# A minibinder for a bacterial YbaK domain

The target is a bacterial YbaK/aminoacyl-tRNA synthetase-associated domain-containing protein. The site combines its N-terminal tail with several loops and neighbouring stretches of strand and helix.

Target sequence: MDEPKIQEGETEVTKKAIELLTSKGIEFEKLIHEPVTTSSEASGARGSSLSQGAKAIIVKANDKFYHLIISAAVPLDNNKLRKVLGARRVRFATKEELFELTGCLPGAVPPFGNLFGLPVYMDNALLSEEIVYFNCGSHTISLRMKRTDLIDVTNAQIADFHRTE

Starting binder, a helical design of 65 residues: MAEELRKEIEKFPNEELKAKLYKAVETYEKTKDKDLLANQIFAVFQEFPNYQGYSAGLFDIVMDN

Co-folded model of the target and the binder:
Amino acid sequence: MDEPKIQEGETEVTKKAIELLTSKGIEFEKLIHEPVTTSSEASGARGSSLSQGAKAIIVKANDKFYHLIISAAVPLDNNKLRKVLGARRVRFATKEELFELTGCLPGAVPPFGNLFGLPVYMDNALLSEEIVYFNCGSHTISLRMKRTDLIDVTNAQIADFHRTE
Amino acid sequence: MAEELRKEIEKFPNEELKAKLYKAVETYEKTKDKDLLANQIFAVFQEFPNYQGYSAGLFDIVMDN
Repeated sequence: MDEPKIQEGETEVTKKAIELLTSKGIEFEKLIHEPVTTSSEASGARGSSLSQGAKAIIVKANDKFYHLIISAAVPLDNNKLRKVLGARRVRFATKEELFELTGCLPGAVPPFGNLFGLPVYMDNALLSEEIVYFNCGSHTISLRMKRTDLIDVTNAQIADFHRTE
Repeated sequence: MAEELRKEIEKFPNEELKAKLYKAVETYEKTKDKDLLANQIFAVFQEFPNYQGYSAGLFDIVMDN
């Protein structure tokens, strides 16, 4: 398989996300940076901690898609996630499914599942972070905003689906 | 299951990602713990999110056996 493609610069999803936040009077910072493809690269490019990275993950379960938000510092727990979603099987969306649902390539999806008509779940590890960072429609654009505002704008359902050791 | 997983992993171009996935398979061969394997595969694709959209074949193999 080929190397994954990169979305650079502002995309339609970037614009829609900013419009959503602006329309609600939500403060945020837009950060422009080199293309980032790993969580480590992203935290370095932004000057954030790893745990402040809010990863947007779209999964398929029960013939439906769900938008998950989880701290970059913690791994998903497959068993917990299946229980949260009431599913026997969970997998990541394929790149084709992701693009059809969101207009984004892998790694560029913002944690605004409500923009895509998807149910939103946020993992409770993020509740310890006041500020979050995420790629927003692009591998070269991140937003920085309050975690409480992210919950409010998405109506995220809080759940526990990260692995503890 | 392990041989099928290795064939699928080989298709990826990223050597660090492949090494981590091969390690997860090695751990499975010793433990026979499918839940641990699934968690380790999830963790790799969380670290390399640009490859998440190429992971379905691996999950199909794990979940079907």

All structures and outcomes here come from prediction, and none from experiment. Each mutant is built from, and compared with, the reference: the top-ranked design up to that point.

## The target's N-terminal tail and central strands

Q: Binder P13, in a loop, rests against target M1 and E3, while E47 in helix 3 only grazes target T37, T38 and S39. What do P13Y and E47F do together?

A: The mutant ranks far lower, and its position on the target cannot be modelled reliably. Losing proline may loosen the loop, or phenylalanine may fit poorly beside polar residues; the two effects cannot be separated.

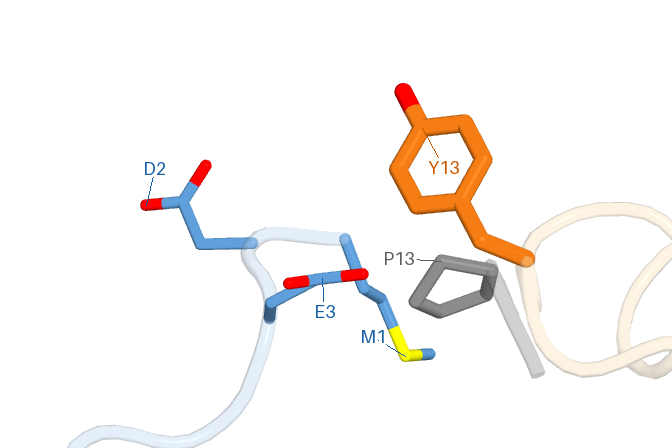
P13Y near target M1, D2 and E3, with the old side chain gray, the new one orange and target residues blue. Here and below, any dashes link polar atoms that lie close in one sampled model; the description keeps to bonds found in a majority of the models.

Q: Binder F12, in the same loop, touches target M1. How does F12L fare?

A: It underperforms in silico, again without a trustworthy binding mode. The aromatic ring may help support the loop, but there are no reliable contacts to check this against.

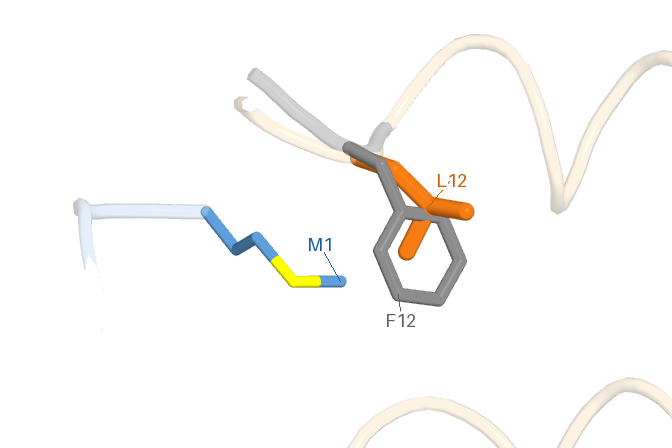
F12L beside target M1, with the mutant overlaid on the reference pose.

Q: Binder F42 in helix 3 lies against target L76, N78, V90 and F92, and Q52 in the following loop meets F92. What happens with F42M and Q52M?

A: Predicted affinity rises, and this mutant becomes the reference. M42 keeps L76, N78 and F92, while M52 adds target I57 to its F92 contact. Hydrogen bonds from binder K11 to target M1 and binder N50 to target H139 disappear. Flexible, nonpolar methionines plausibly suit this greasy patch, though the pair shares the credit.

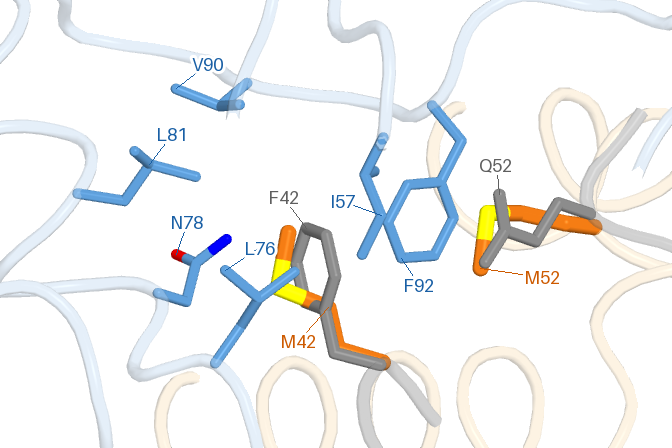
F42M and Q52M among target I57, L76, N78, V90 and F92.

Q: Binder F12 touches target M1, and S55 in helix 4 scarcely reaches target F92. What about F12L combined with S55D?

A: The ranking is essentially unchanged, so the reference stays. L12 holds M1, and D55 touches F92 and hydrogen-bonds to its backbone, while binder F59 loses F92. D55 might offset a cost of leucine, but the reference has also changed since F12L was tried alone.

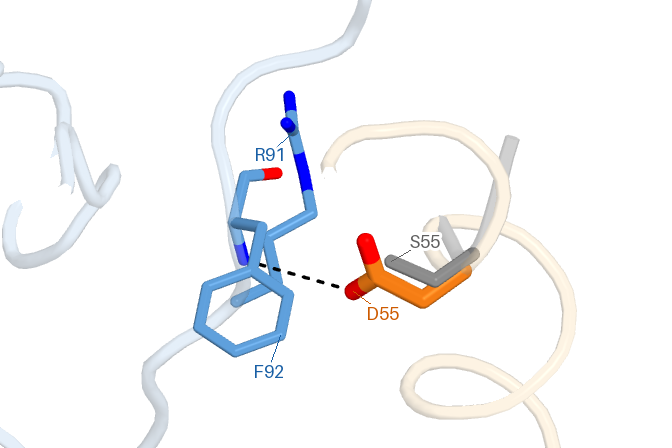
S55D beside target R91 and F92.

## Helices 3 and 4 against target N78 and F92

Q: Binder N39 in helix 3 hydrogen-bonds to the backbone of target N78 and leans on R163. Where does N39D rank?

A: Far lower. D39 makes only glancing contact with either residue, and binder Q46 and M63 lose hydrogen bonds to target V74 and R89. Aspartate lacks asparagine's hydrogen-bond donor and brings a charge near target D77, which this reference may be unable to absorb.

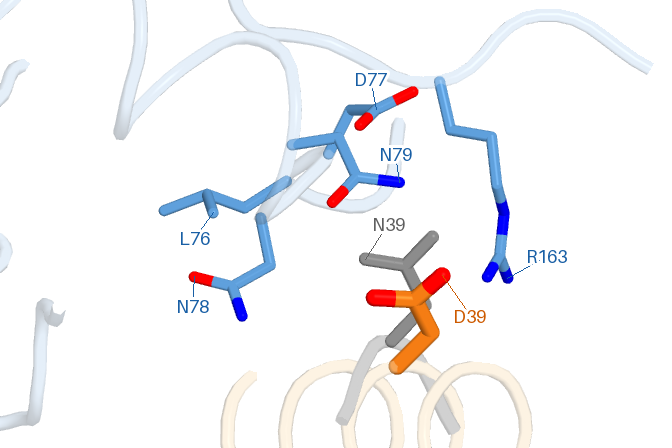
N39D near target D77, N78 and R163.

Q: Starting again from binder N39 and its contacts with target N78 and R163, what does the longer acid of N39E do?

A: It brings a large predicted loss, with no dependable model of the complex. Glutamate could in principle pair with R163, but its extra length and missing donor may suit the N78 backbone poorly.

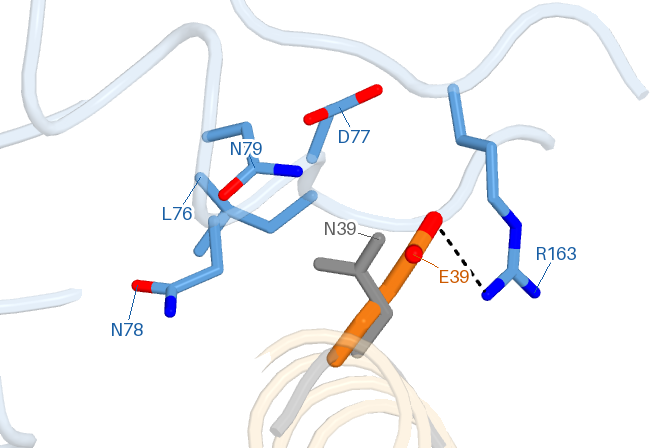
N39E near target D77, N78 and R163.

Q: Binder F59 in helix 4 sits against target F92. What follows when F59Y adds a hydroxyl?

A: Predicted affinity falls. Y59 only brushes F92, suggesting that accommodating the polar group draws the ring away from its nonpolar partner.

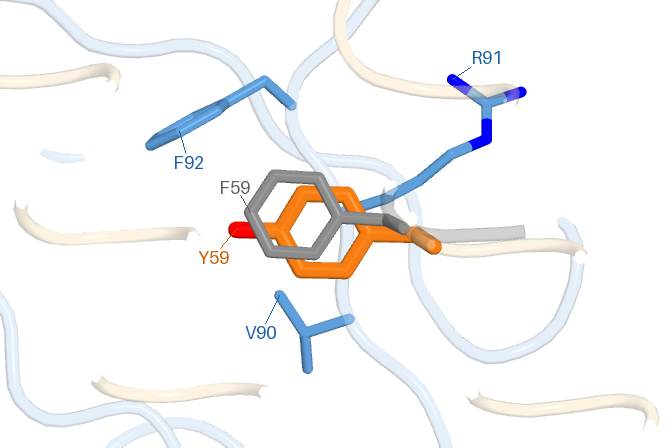
F59Y beside target V90, R91 and F92.

Q: Binder M42 touches target L76, N78 and F92. Nearby, binder Q46 meets target P75 and L76 and hydrogen-bonds to the backbone of V74 and L76. How do M42F and Q46M compare?

A: The pair ranks lower. F42 regains V90, and M46 touches K55, I57 and L76, with a hydrogen bond from its own backbone to K55. Methionine cannot reproduce glutamine's bonds to V74 and L76, a plausible cost, although either change could be responsible.

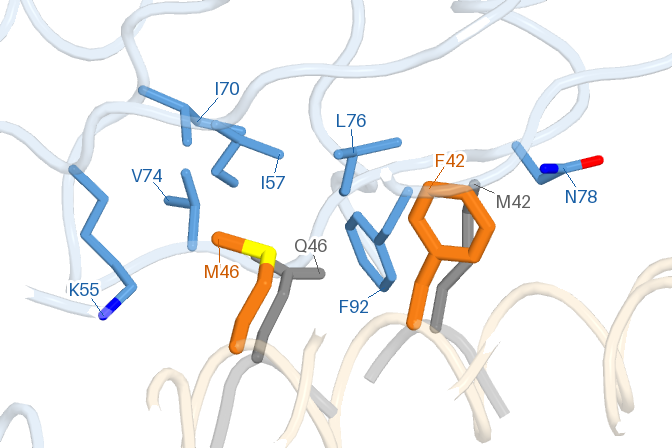
Q46M and M42F among target K55, I57, V74, L76, N78 and F92.

Q: What does M42F do alone, replacing the binder methionine that meets target L76, N78 and F92?

A: It also underperforms in silico. F42 adds V90, and the hydrogen bonds from binder K11 and N50 return, so the contacts do not explain the loss. Methionine is favored here with M52 present, perhaps because it bends to fit. The previous result therefore cannot be pinned on Q46M.

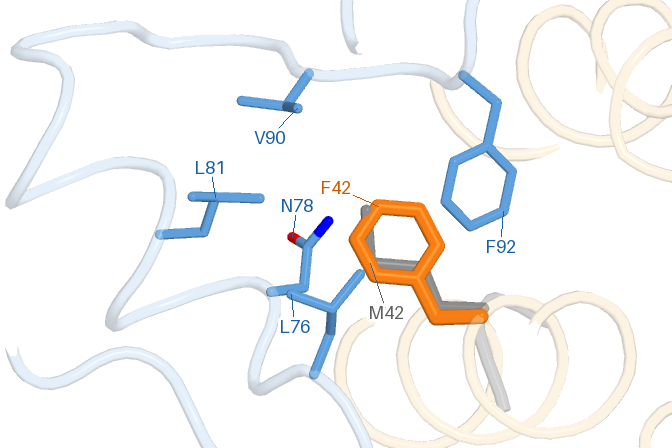
M42F among target L76, N78, L81, V90 and F92.

Q: Binder F45 in helix 3 contacts target F92, and A56 in helix 4 lies just within reach of target R91 and T94. What comes of F45I with A56L?

A: Predicted affinity falls sharply. I45 still meets F92, L56 settles against R91, and binder D60 gains a salt bridge to target R89. However, binder F12 and P13 lose the target's tail. Either change may disturb how the binder's helices fit together.

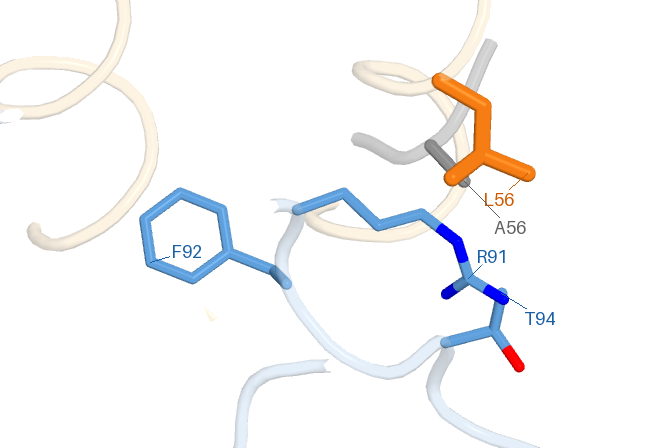
A56L near target R91, F92 and T94.

Q: With binder M42 still against target L76, N78 and F92, how does the branched side chain of M42I perform?

A: It ranks lower. I42 touches the same residues, while binder Q46 and E47 gain hydrogen bonds to target S39 and binder N50 loses target T37. Like the phenylalanine result, this suggests that the spot prefers a flexible, unbranched chain.

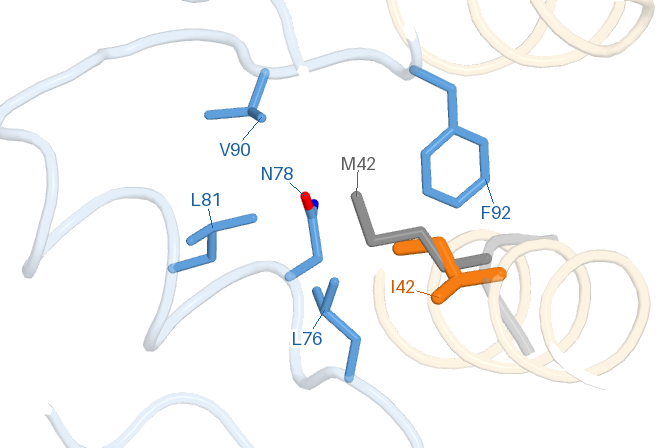
M42I among target L76, N78, L81, V90 and F92.

## The loop after helix 3 and the rim around target N78

Q: Binder N50, in the loop after helix 3, contacts target P4 and T37. What is the effect of N50L?

A: A predicted gain, and the change is carried forward. L50 keeps both partners and adds target H139. The asparagine had no hydrogen bond to H139 in this reference, so leucine probably gives up little and covers the proline and histidine rings better.

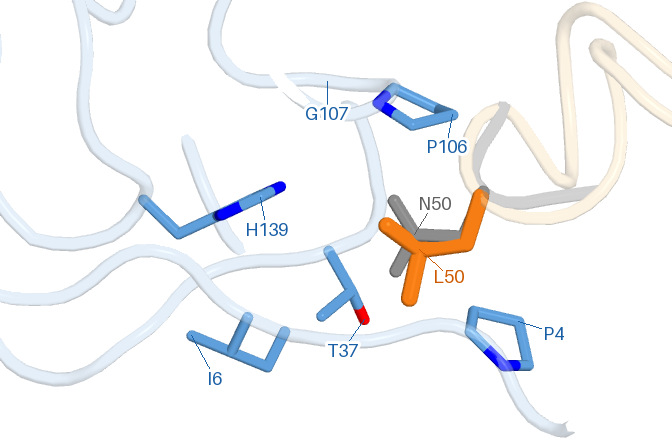
N50L among target P4, I6, T37 and H139.

Q: Would the same substitution, N39L, suit binder N39, which bonds to the target N78 backbone and touches R163?

A: This mutant ranks far lower, and its placement on the target is uncertain. Leucine is similar in size but has no side-chain group for hydrogen bonding, which likely matters in these polar surroundings.

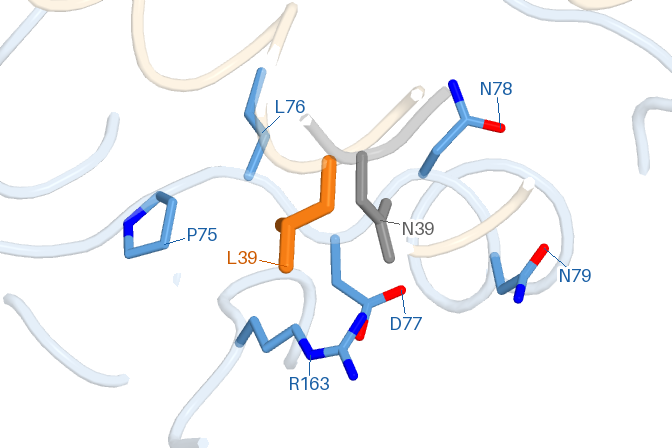
N39L near target L76, D77, N78 and R163.

Q: Next door in helix 3, binder A38 touches target N78. What happens with A38L?

A: Predicted affinity rises greatly, making this the new reference. L38 still touches only N78, and binder Y54 loses a hydrogen bond to target K95. Leucine may cover N78 more fully, but the contacts alone do not account for so large a gain.

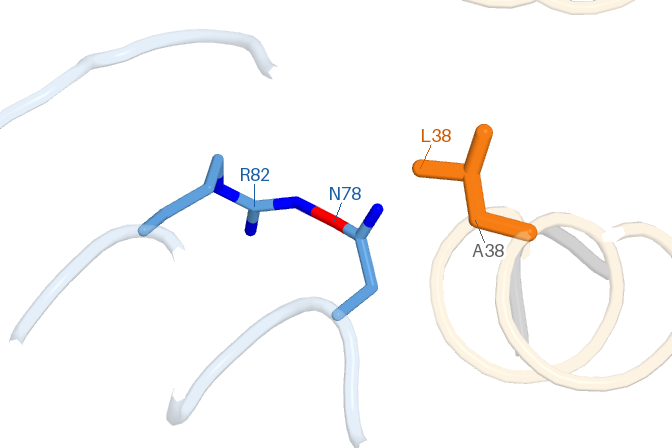
A38L beside target N78 and R82.

Q: Binder M63, near the end of helix 4, rests on target R89. How does M63W do?

A: It outperforms the reference in silico and replaces it. W63 lies against target R82 and R89, bonds to R89 through its backbone, and hydrogen-bonds to the V90 backbone. Tryptophan's broad ring suits arginine neighbours and its NH can donate a bond, which together probably explain the gain.

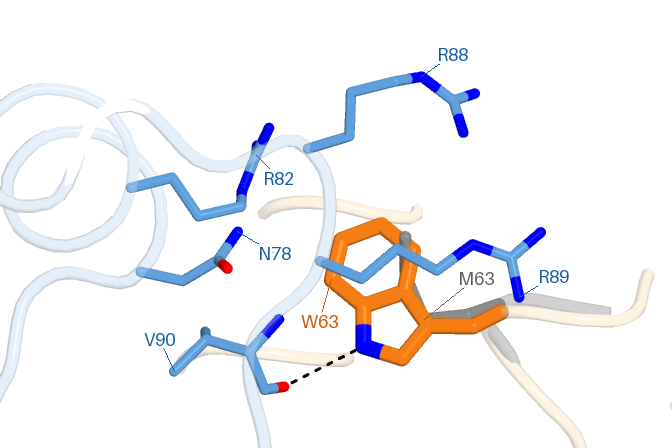
M63W among target R82, R88, R89 and V90.

Q: Binder N39 still bonds to the target N78 backbone and touches R163. What does N39D do now that L38, L50 and W63 are present?

A: Predicted affinity holds about level, and the reference keeps N39. This time D39 hydrogen-bonds to N78, including its backbone, and forms a salt bridge with R163, though it sits near the like charge of target D77. Attraction and repulsion may cancel, and the surrounding interface may now hold aspartate in place. The same change can fare very differently in another background.

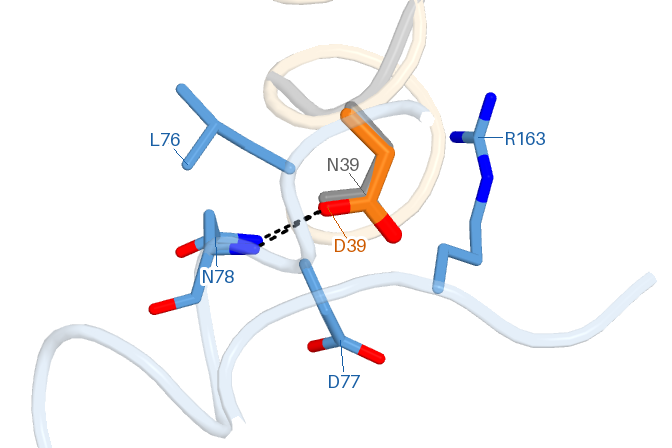
N39D near target L76, D77, N78 and R163.

Q: Binder L38 lies against target N78. What does shortening it with L38V do?

A: The two rank about equally, and leucine stays. V38 keeps the contact, while binder D35 and N39 gain hydrogen bonds to N78. A nonpolar group larger than alanine seems sufficient, whatever its exact shape.

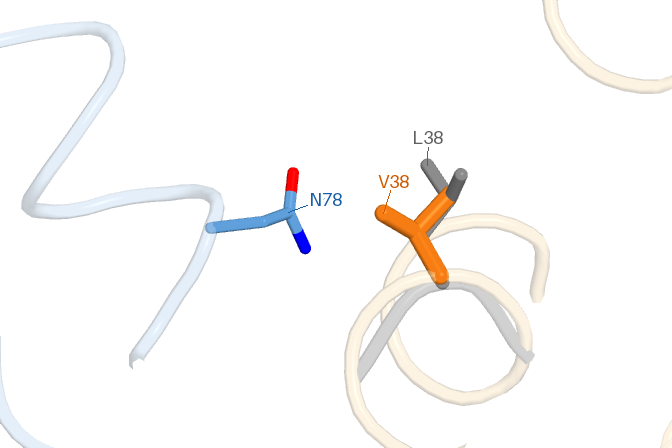
L38V beside target N78.

## The flanks at target R91 and R163

Q: Binder F59 now touches both target R91 and F92. What results from F59E?

A: A predicted loss. E59 keeps both neighbours and hydrogen-bonds to the F92 backbone, but forms no salt bridge with R91. Elsewhere, binder M42 trades target L76 for V90. Taken with the tyrosine result, this suggests that a wholly nonpolar ring is worth more here than an added polar group.

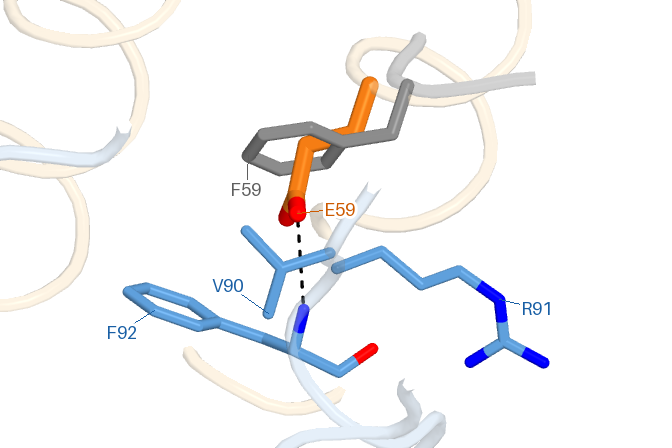
F59E beside target V90, R91 and F92.

Q: What if N39Y puts an aromatic ring where binder N39 meets the target N78 backbone and R163?

A: The mutant underperforms in silico. Y39 touches target P75 and R163 but gives up the bond to N78. A short polar side chain appears to fit this position better.

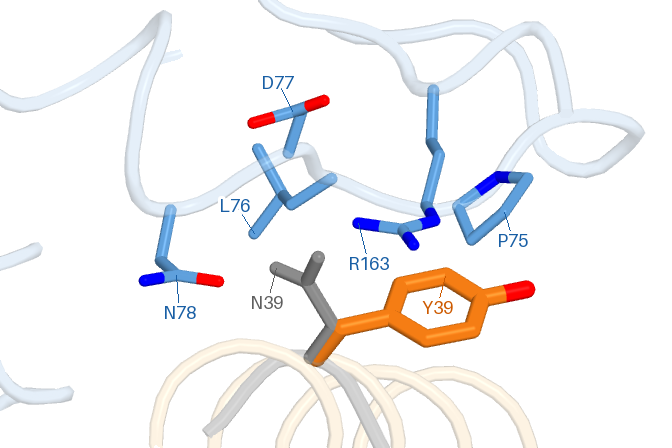
N39Y near target P75, D77, N78 and R163.

## What the target wants from a binder

The best design overall is the reference reached with M63W. It carries A38L, F42M, N50L, Q52M and M63W, ranks far higher than the start, and has a confidently predicted interface.

Final sequence: MAEELRKEIEKFPNEELKAKLYKAVETYEKTKDKDLLLNQIMAVFQEFPLYMGYSAGLFDIVWDN

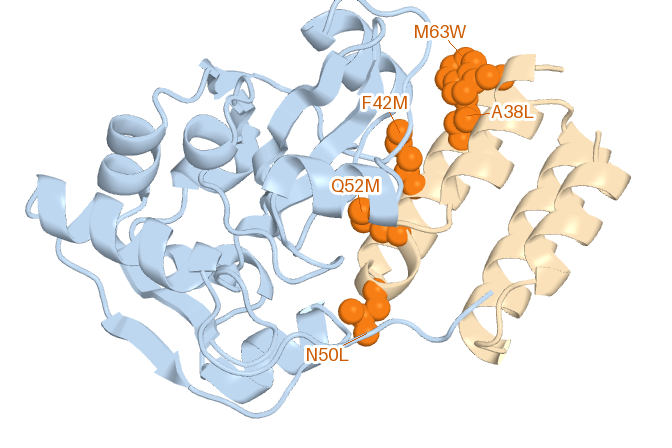
The final complex, with the target pale blue, the binder pale orange and side chains that differ from the start shown as orange spheres.

The predictions favor a nonpolar centre over target I57, L76 and F92. Binder position 42 prefers methionine to phenylalanine or isoleucine, and position 59 prefers phenylalanine to tyrosine or glutamate. Binder F45 and M52 complete this patch, while Q46 bonds to the target backbone at V74 and L76, though none of these three was changed alone.

Around that centre, the predictions favor leucine or valine at binder position 38 against target N78, leucine at 50 against target P4, T37 and H139, and tryptophan at 63 between target R82 and R89. Binder position 39 wants a short polar side chain that bonds to the N78 backbone. Asparagine is the dependable choice, with aspartate matching it only in the final background.

The models discourage glutamate, leucine or tyrosine at binder position 39, and the pairs P13Y with E47F and F45I with A56L. They also advise caution in replacing binder F12 beside the target's tail. A new contact is not enough by itself: several mutants gain hydrogen bonds or a salt bridge and still rank lower.